# Minibinder variants against MIC19

The target was MICOS complex subunit MIC19 from Bos taurus.

Target sequence: GGTASTRRVTFEADENENITVVKGIRLSENVIDRMKETSPSGPKSQRYSGTYGASVSDEELKRRVAEELALEQAKKESENQKRLKQSKELDAEKAFANEQLTRAILRERISNEEERAKAKHLAKQLEEKDRVIKKQDAFYKEQLARLEERSSEFYKVTTEQYQKAAEEVEAKFKRYEYHPVCADLQAQILQCYRQNTQQTLSCSALASQYMRCVNQAKQSTLEKGG

Starting binder: SFFMKMMPKFTRVLEQSGNPEALRKFRRAKRILERSDNPELLEAAKELIHLLFMEYLLNGENPELDRVIRRLKRKFEKQIDELQ

Backbone model:
Amino acid sequence: GGTASTRRVTFEADENENITVVKGIRLSENVIDRMKETSPSGPKSQRYSGTYGASVSDEELKRRVAEELALEQAKKESENQKRLKQSKELDAEKAFANEQLTRAILRERISNEEERAKAKHLAKQLEEKDRVIKKQDAFYKEQLARLEERSSEFYKVTTEQYQKAAEEVEAKFKRYEYHPVCADLQAQILQCYRQNTQQTLSCSALASQYMRCVNQAKQSTLEKGG
Amino acid sequence: SFFMKMMPKFTRVLEQSGNPEALRKFRRAKRILERSDNPELLEAAKELIHLLFMEYLLNGENPELDRVIRRLKRKFEKQIDELQ
């Protein structure tokens, strides 16, 4: 491929071809063939290889060798430029691939940070719900404690009253015909309510005593009047 | 706990009394105890139930005390209305 005498620009050595191995011999088959065949042998031979012809022939040979050397150097440079271009293209492909990888890593980091932010938000919501539930639990515990504290007298009265009513029914019941049943306790309850209008449950001990007294009076009446 | 144990008994007693107004007030207060987390509203409901029970127990035997109980019931009912 190439022009007929460029084949071995670089070659290589040989004396003539061998000077030209680069320069030389490989001038190769094309050059040799042109020398053989075309050596436009007629005219050039006639040109006196004498003084002029011989000198001219030597200069022409040197010029041809120089041309082939230049062509070999140009080919070498072209090949070096191709390799350099391929190396740059490979580097660019590597840089592009690294950029794509870097972008993928950044997208994954952003996505992971978004997931972490959502988890933090959910954790805050759960903490808030837990705080509300704990406040509600504290309210119910306090309510139950207040109910138990204030209503324990009512419970105590119901159990104690069955026992005491049975025992005291055996004793004669004295009635105050001019007084309502348990009038003294009613008066005490009245006074307690007047003094504790914001929290009448504070009077629950008196209320329990009144309930006991009423139940005792009812038990005495039932047994007697039967 | 004691108050909670007595609630079914109060309901039965008020239903048997034939007093629909007292039963209505009792059921309203009971719903407040079951559903509200406002401590002032809960306290007013407990006070109202206590007074409804005392009114039942008194059974009209002391008109002066009965008047005080009725006044206090209205006070806590008004407080419930204002807090709801």
């Amino acid at each position: 491929g190439g022009t007929a005498s460029t084949r071995r620009v670089t070659f290589e050595a040989d004396e003539n071809e061998n000077i030209t191995v680069v320069k030389g011999i490989r001038l190769s088959e094309n050059v040799i063939d042109r020398m053989k065949e075309t050596s436009p042998s007629g005219p050039k031979s006639q040109r006196y290889s004498g003084t002029y012809g011989a000198s001219v022939s030597d200069e022409e040979l040197k010029r041809r060798v120089a041309e082939e050397l230049a062509l070999e150097q140009a080919k070498k440079e072209s090949e070096n430029q191709k390799r350099l271009k391929q190396s740059k293209e490979l580097d660019a492909e590597k840089a592009f691939a690294n950029e794509q990888l870097t972008r993928a890593i950044l997208r994954e980091r952003i996505s992971n940070e978004e997931e972490r932010a959502k988890a933090k938000h959910l954790a805050k919501q759960l903490e808030e719900k837990d705080r509300v539930i704990k406040k509600q639990d504290a309210f119910y515990k306090e309510q139950l404690a207040r109910l138990e504290e204030r209503s324990s007298e009512f419970y105590k009265v119901t159990t104690e009253q069955y026992q005491k009513a049975a025992e005291e029914v055996e004793a004669k019941f004295k009635r105050y015909e001019y007084h309502p049943v348990c009038a003294d306790l009613q008066a005490q309850i009245l006074q307690c309510y007047r003094q504790n209008t914001q929290q009448t449950l504070s009077c629950s001990a008196l209320a329990s005593q009144y309930m006991r007294c009423v139940n005792q009076a009812k038990q005495s009446t039932l047994e007697k009047g039967g | 706990s004691f108050f909670m144990k007595m609630m079914p008994k109060f309901t039965r007693v008020l239903e048997q009394s034939g007093n629909p107004e007292a039963l209505r007030k009792f059921r309203r207060a009971k719903r407040i105890l079951e559903r509200s987390d406002n401590p002032e509203l809960l306290e007013a409901a407990k006070e109202l139930i206590h007074l409804l029970f005392m009114e039942y127990l008194l059974n009209g035997e002391n008109p002066e005390l009965d008047r005080v109980i009725r006044r206090l019931k209205r006070k806590f009912e008004k407080q419930i209305d204002e807090l709801q």

Nothing here was measured; all structures and binding outcomes were predicted by computation.

## 1. K46M, V68F, F76H

In the starting binder, Lys46 grazed the target's Leu201, while Val68 and Phe76 on helix 4 rested against its Leu190 and Gln198. Compared with the start, this variant probably ranked lower for predicted binding and was set aside. It could not be placed reliably on the target, so the cause stayed unclear.

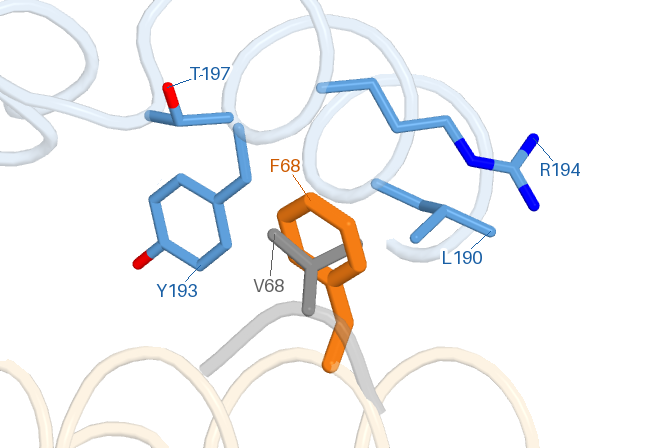
The V68F swap, with the old side chain in gray, the new one in orange, and target Leu190, Tyr193, Arg194 and Thr197 in blue. In every panel, a dashed line is a polar contact in that particular model; the text follows the consensus of the predictions, so the two can differ.

## 2. S1D, V68I

Binder Ser1 had no lasting contact with the target, and Val68 lay against target Leu190. The variant was dropped, as it was predicted to bind worse. Its placement was uncertain. The larger, still β-branched isoleucine may have fitted poorly beside Leu190, but its effect could not be separated from that of S1D.

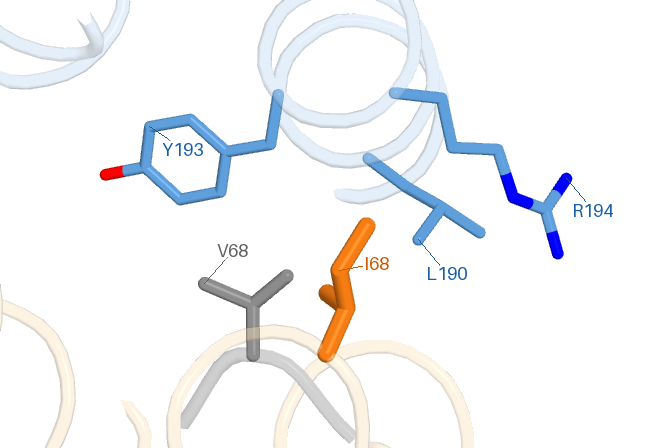
The V68I swap beside target Leu190, Tyr193 and Arg194.

## 3. F2H, S36I, L42S

Binder Phe2 in helix 1, Ser36 in a loop and Leu42 in helix 3 all lacked a regular partner on the target. If tested, this variant was expected to come out behind the start. No dependable complex emerged. Making two hydrophobic positions polar may have unsettled the binder's own fold.

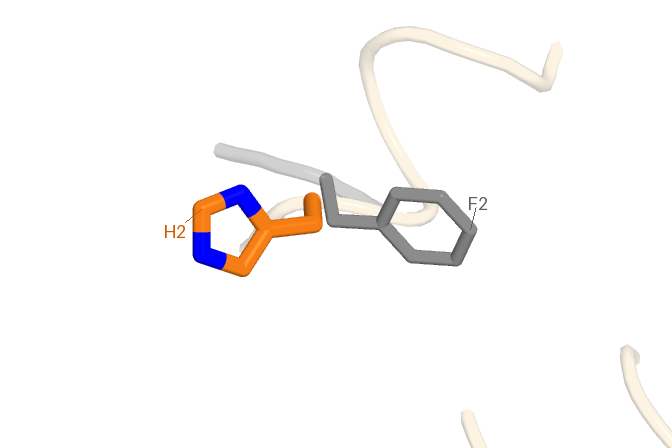
The F2H swap, with the old binder overlaid on the new pose and no target residue near enough to draw.

## 4. S1H, N62Q, E64W

Binder Ser1 had no steady partner, Asn62 hydrogen-bonded from a loop to target Gln186, and Glu64 on helix 4 touched target Leu190 and formed a salt bridge with Arg194. The swaps loosened the predicted grip and left the binding geometry unresolved. Tryptophan cannot replace a carboxylate's pairing with arginine, a plausible cost, though the longer amide at position 62 could also have mattered.

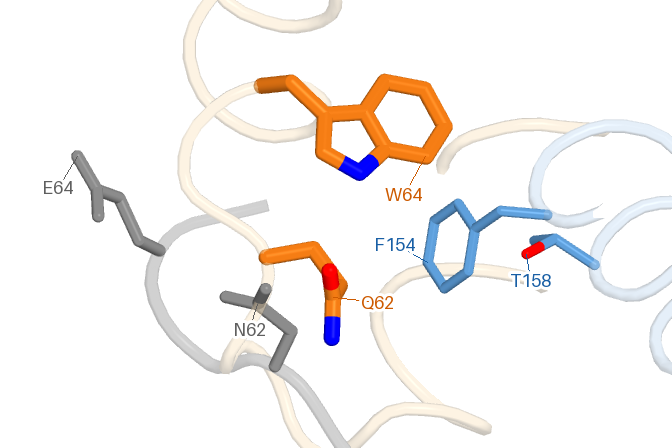
E64W and N62Q with target Phe154 and Thr158, the old binder overlaid on the new pose.

## 5. F2Y, L42I, K46M

Of the binder's Phe2, Leu42 and Lys46, only the lysine reached the target, brushing Leu201. Together these swaps hindered predicted binding, so the start remained the best design so far. The variant had no trustworthy pose, and the old contacts did not explain the loss.

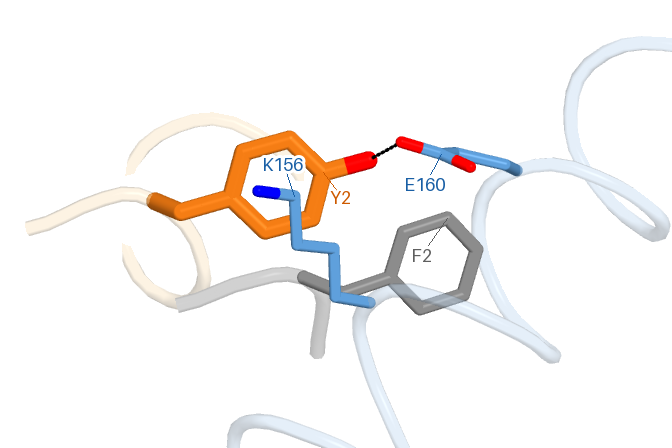
An overlay of the F2Y swap with target Lys156 and Glu160.

## 6. E47N, E61Q

Binder Glu47 on helix 3 lay against target Gln199, Thr200 and Leu201, hydrogen-bonding to the backbone of the latter two and to the Thr200 side chain. Binder Glu61, in a loop, skimmed target Pro180, Val181, Gln186 and Tyr210. Against the start, the variant ranked higher for predicted binding, and both swaps were carried forward.

Asn47 kept those hydrogen bonds and the packing against Leu201, while Gln61 still made only glancing contact. Binder Glu43 gained a hydrogen bond to target Gln199, and binder Leu51 and Phe76 reached target Thr200. A shorter, neutral residue at 47 may have let the helices settle closer, although neither swap was tried alone.

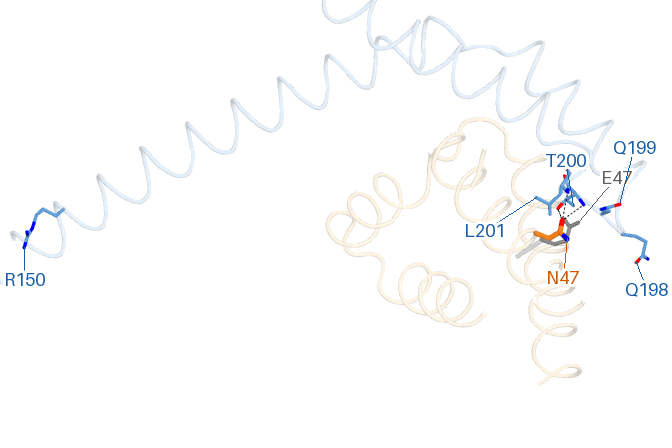
The E47N swap among target Gln198, Gln199, Thr200 and Leu201.

## 7. K46M, L72M, F76V

In the best design so far, Lys46 leaned on target Leu201, Leu72 on target Tyr193, Thr197 and Thr200, and Phe76 on Thr200. With weaker binding predicted, this variant was discarded. Both methionines kept their predecessors' partners, but Val76 lost steady contact. Binder Glu43 also lost its bond to target Gln199, while new contacts formed elsewhere. Valine was perhaps too short to stand in for the ring.

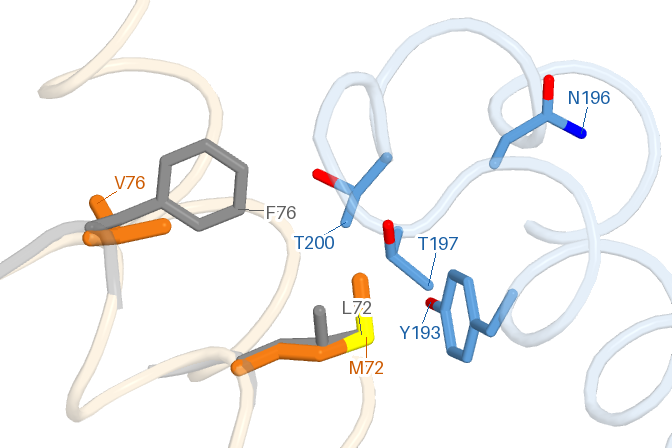
An overlay of L72M and F76V near target Tyr193, Asn196, Thr197 and Thr200.

## 8. N47F, Q61E, K75R

Binder Asn47 hydrogen-bonded to target Thr200 and Leu201, and Gln61 lightly touched target Val181, Gln186 and Tyr210. On helix 4, Lys75 bonded to target Gln198 and the Thr197 backbone. The prediction put this variant far behind the best design so far, with no reliable placement. Phenylalanine's side chain cannot make the hydrogen bonds that glutamate and asparagine both supplied, making N47F the likeliest culprit.

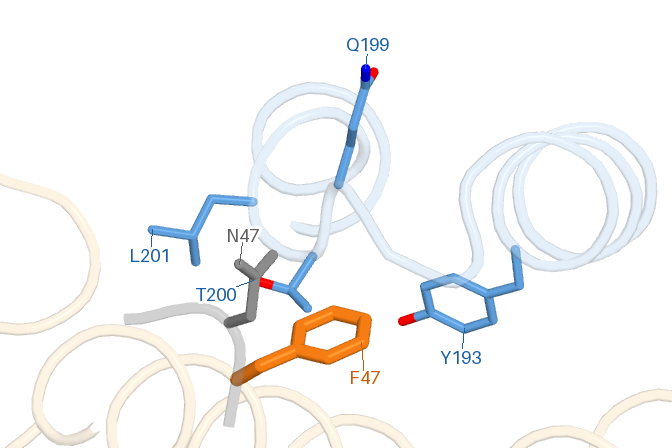
The N47F swap beside target Tyr193, Gln199, Thr200 and Leu201.

## 9. F2Y, K25L, K46Q

Binder Phe2 now sat against target Ser208 and Met211, Lys25 in helix 2 had no regular partner, and Lys46 met target Leu201. The swaps loosened the modelled grip slightly.

The binder shifted, with Tyr2 adding target Phe154 and Gln46 only grazing target Leu147 and Leu201. Helix 1 gained other contacts, but binder Met6 and Phe53 left target Met211, and Glu43 lost its hydrogen bond. The gains seemed to fall just short of the losses.

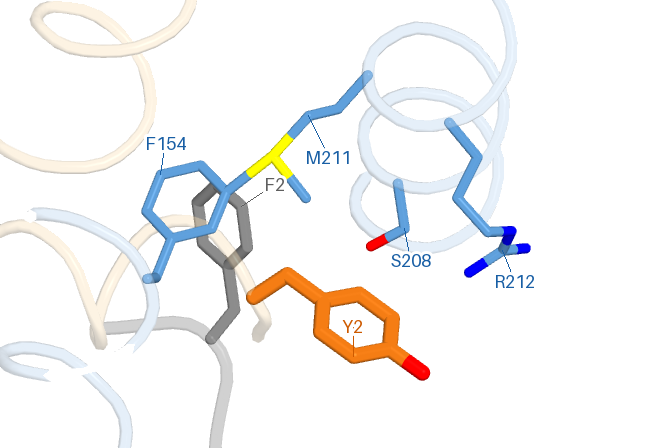
An overlay of F2Y with target Phe154, Ser208, Met211 and Arg212.

## 10. H50T, V68I, L72H

Binder His50 on helix 3 hydrogen-bonded to target Tyr193 and nestled against it, Thr200 and Leu201. Binder Val68 covered target Leu190, and Leu72 touched target Tyr193, Thr197 and Thr200. This combination greatly hindered predicted binding, and no convincing complex formed. Shrinking His50 while making Leu72 polar probably disrupted the packing around Tyr193 from both helices.

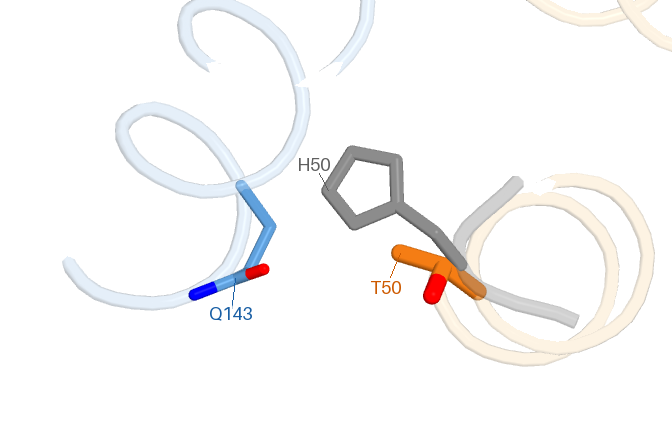
An overlay of the H50T swap with target Gln143.

## 11. K46M, N47E, V68E

Binder Lys46 and Val68 rested on target Leu201 and Leu190, and Asn47 bonded to target Thr200 and Leu201. Set against the best design so far, the variant ranked lower for predicted binding. Met46 moved to target Leu147, Glu47 resumed its starting contacts, and Glu68 stayed on Leu190. Binder Glu43 lost its bond to target Gln199. The result fitted a preference for asparagine at 47, though placing a charge against leucine may also have hurt.

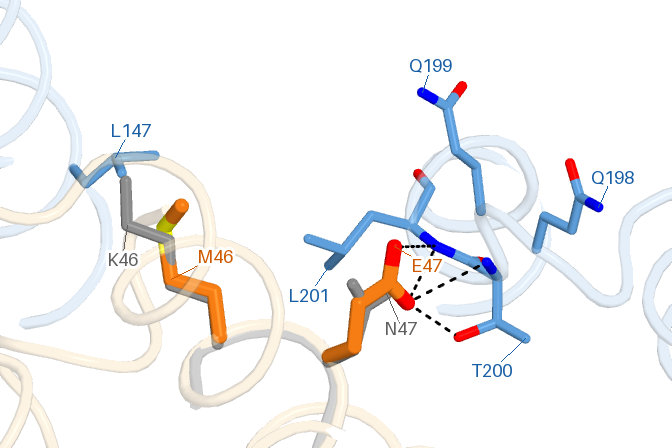
An overlay of N47E and K46M near target Leu147, Gln199, Thr200 and Leu201.

## 12. H50L, Q61Y, N62Q

Binder His50 and Asn62 hydrogen-bonded to target Tyr193 and Gln186 respectively, and Gln61 skirted Gln186 and its surroundings. The variant was dropped, with far worse binding predicted. Its position on the target was undetermined. Leucine could not reproduce histidine's hydrogen bond, a likely penalty, but the loop swaps may have shared the blame.

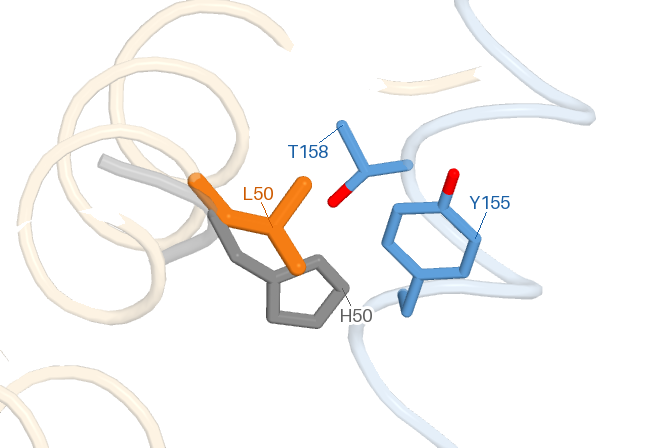
An overlay of the H50L swap with target Tyr155 and Thr158.

## 13. L42I, D66S, K75Q

Binder Leu42 and Asp66 made no persistent target contact, while Lys75 bonded to target Gln198 and the Thr197 backbone. This variant was expected to come out ahead of the best design so far, and all three swaps were kept.

Ile42 and Ser66 stayed off the interface, Gln75 retained only the backbone bond, and binder Leu72 lost target Thr200. These contacts did not account for the gain, and no single swap could be credited.

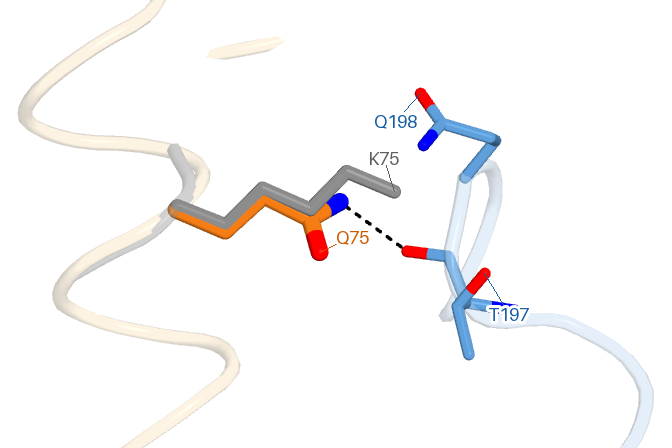
An overlay of the K75Q swap beside target Thr197 and Gln198.

## 14. G18L, Q61Y, E64Q

Binder Gly18 lay in a loop without a target partner, Gln61 now hydrogen-bonded to target Gln186, and Glu64 touched target Leu190 and paired with Arg194. The swaps left the predicted grip about as it was and were not kept. Leu18 found no partner, Tyr61 lay against target Tyr178, and Gln64 only brushed Leu190. Either the salt bridge mattered little or new packing offset its loss.

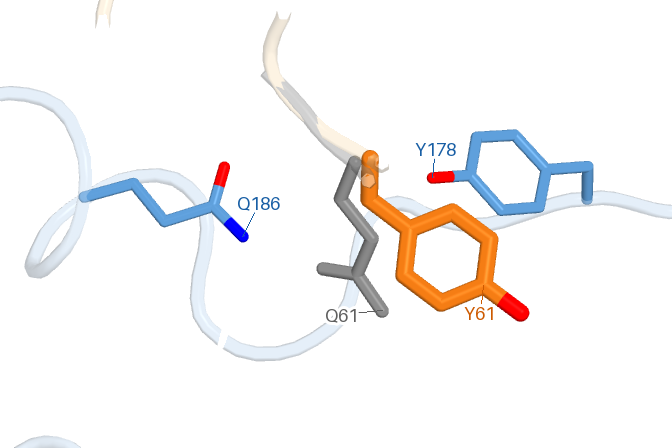
An overlay of the Q61Y swap with target Tyr178 and Gln186.

## 15. V68W, F76Y

Binder Val68 contacted target Leu190, and Phe76 contacted target Gln198 and Thr200. The pair of swaps hindered computed binding. Yet Trp68 reached target Leu190, Arg194 and Thr197, and Tyr76 hydrogen-bonded to the target backbone from Thr197 to Thr200. Crowding by the indole, or the cost of burying a hydroxyl, may have outweighed the added contacts.

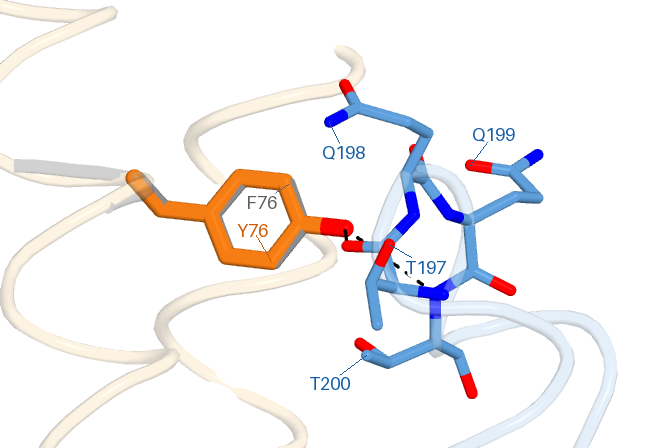
An overlay of F76Y with target Thr197, Gln198, Gln199 and Thr200.

## 16. A44R, K46M, V68M

On the binder, Ala44 in helix 3 had no steady partner, Lys46 touched target Leu201, and Val68 touched target Leu190. The variant ranked slightly higher for predicted binding than the best design so far and replaced it.

Arg44 stayed clear of the target, Met46 kept Leu201, and Met68 spread across target Leu190, Tyr193 and Arg194. The pose shifted, with binder Gln79 bonding to target Gln198 and Phe2 leaving target Met211. Flexible, uncharged methionine may have suited position 68 better than branched, aromatic or acidic side chains, though no variant isolated it.

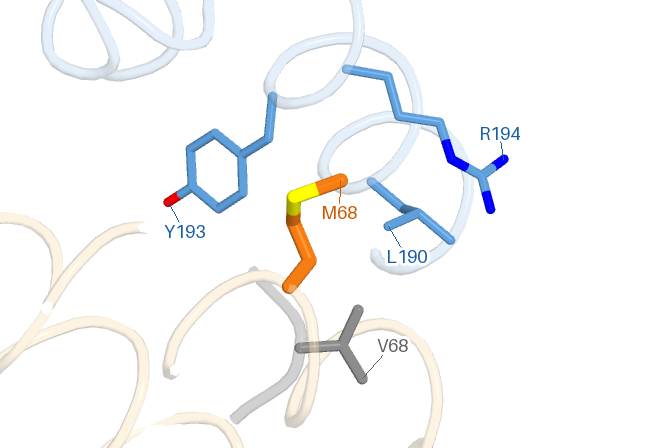
The V68M swap against target Leu190, Tyr193 and Arg194.

## 17. S36Y, N38V, H50W

Binder loop residues Ser36 and Asn38 had no lasting target contact, whereas His50 bonded to target Tyr193 and fitted against it, Thr200 and Leu201. This variant was predicted to bind far worse and was dropped. No dependable pose was found. Tryptophan was plausibly too large for a site that seemed to need histidine's size and polarity together.

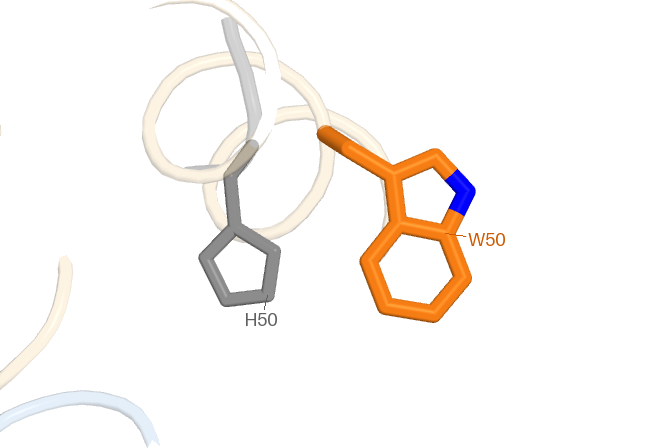
An overlay of the H50W swap, with no target residue near enough to draw.

## What the predictions favored

Variant 16 was the best overall, carrying L42I, A44R, K46M, E47N, E61Q, D66S, V68M and K75Q. It ranked far above the start for predicted binding, with a moderately confident interface.

Final binder: SFFMKMMPKFTRVLEQSGNPEALRKFRRAKRILERSDNPELIERAMNLIHLLFMEYLLNGQNPELSRMIRRLKRQFEKQIDELQ

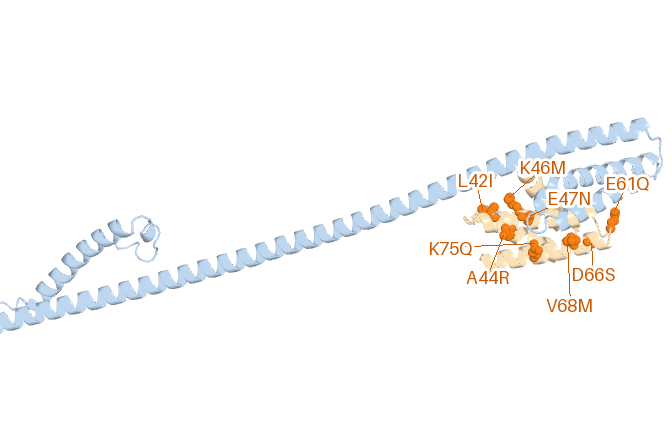
The final complex, with the target in pale blue, the binder in pale orange, and side chains that differ from the start as orange spheres.

Binder helices 3 and 4 carried most of the modelled interface. Their Leu51, Leu65, Met68, Ile69 and Leu72 surrounded target Tyr193, while Phe53, Met54, Leu57 and Leu58 covered the patch around target Tyr210 and Met211. The predictions favored a hydrophobic face here, with flexible methionine at 68 and phenylalanine retained at 76.

They also favored neutral hydrogen-bonding side chains on the binder: Asn47 for target Thr200 and the Leu201 backbone, His50 for Tyr193, Gln61 and Asn62 for Gln186, and Gln75 for the Thr197 backbone.

Because swaps always came in groups, these preferences remained inferences. The changes most worth avoiding were replacing His50 and putting phenylalanine at 47, which accompanied the largest predicted losses. Lengthening Asn62 also appeared only in losing variants, as did isoleucine, glutamate or an aromatic ring at 68.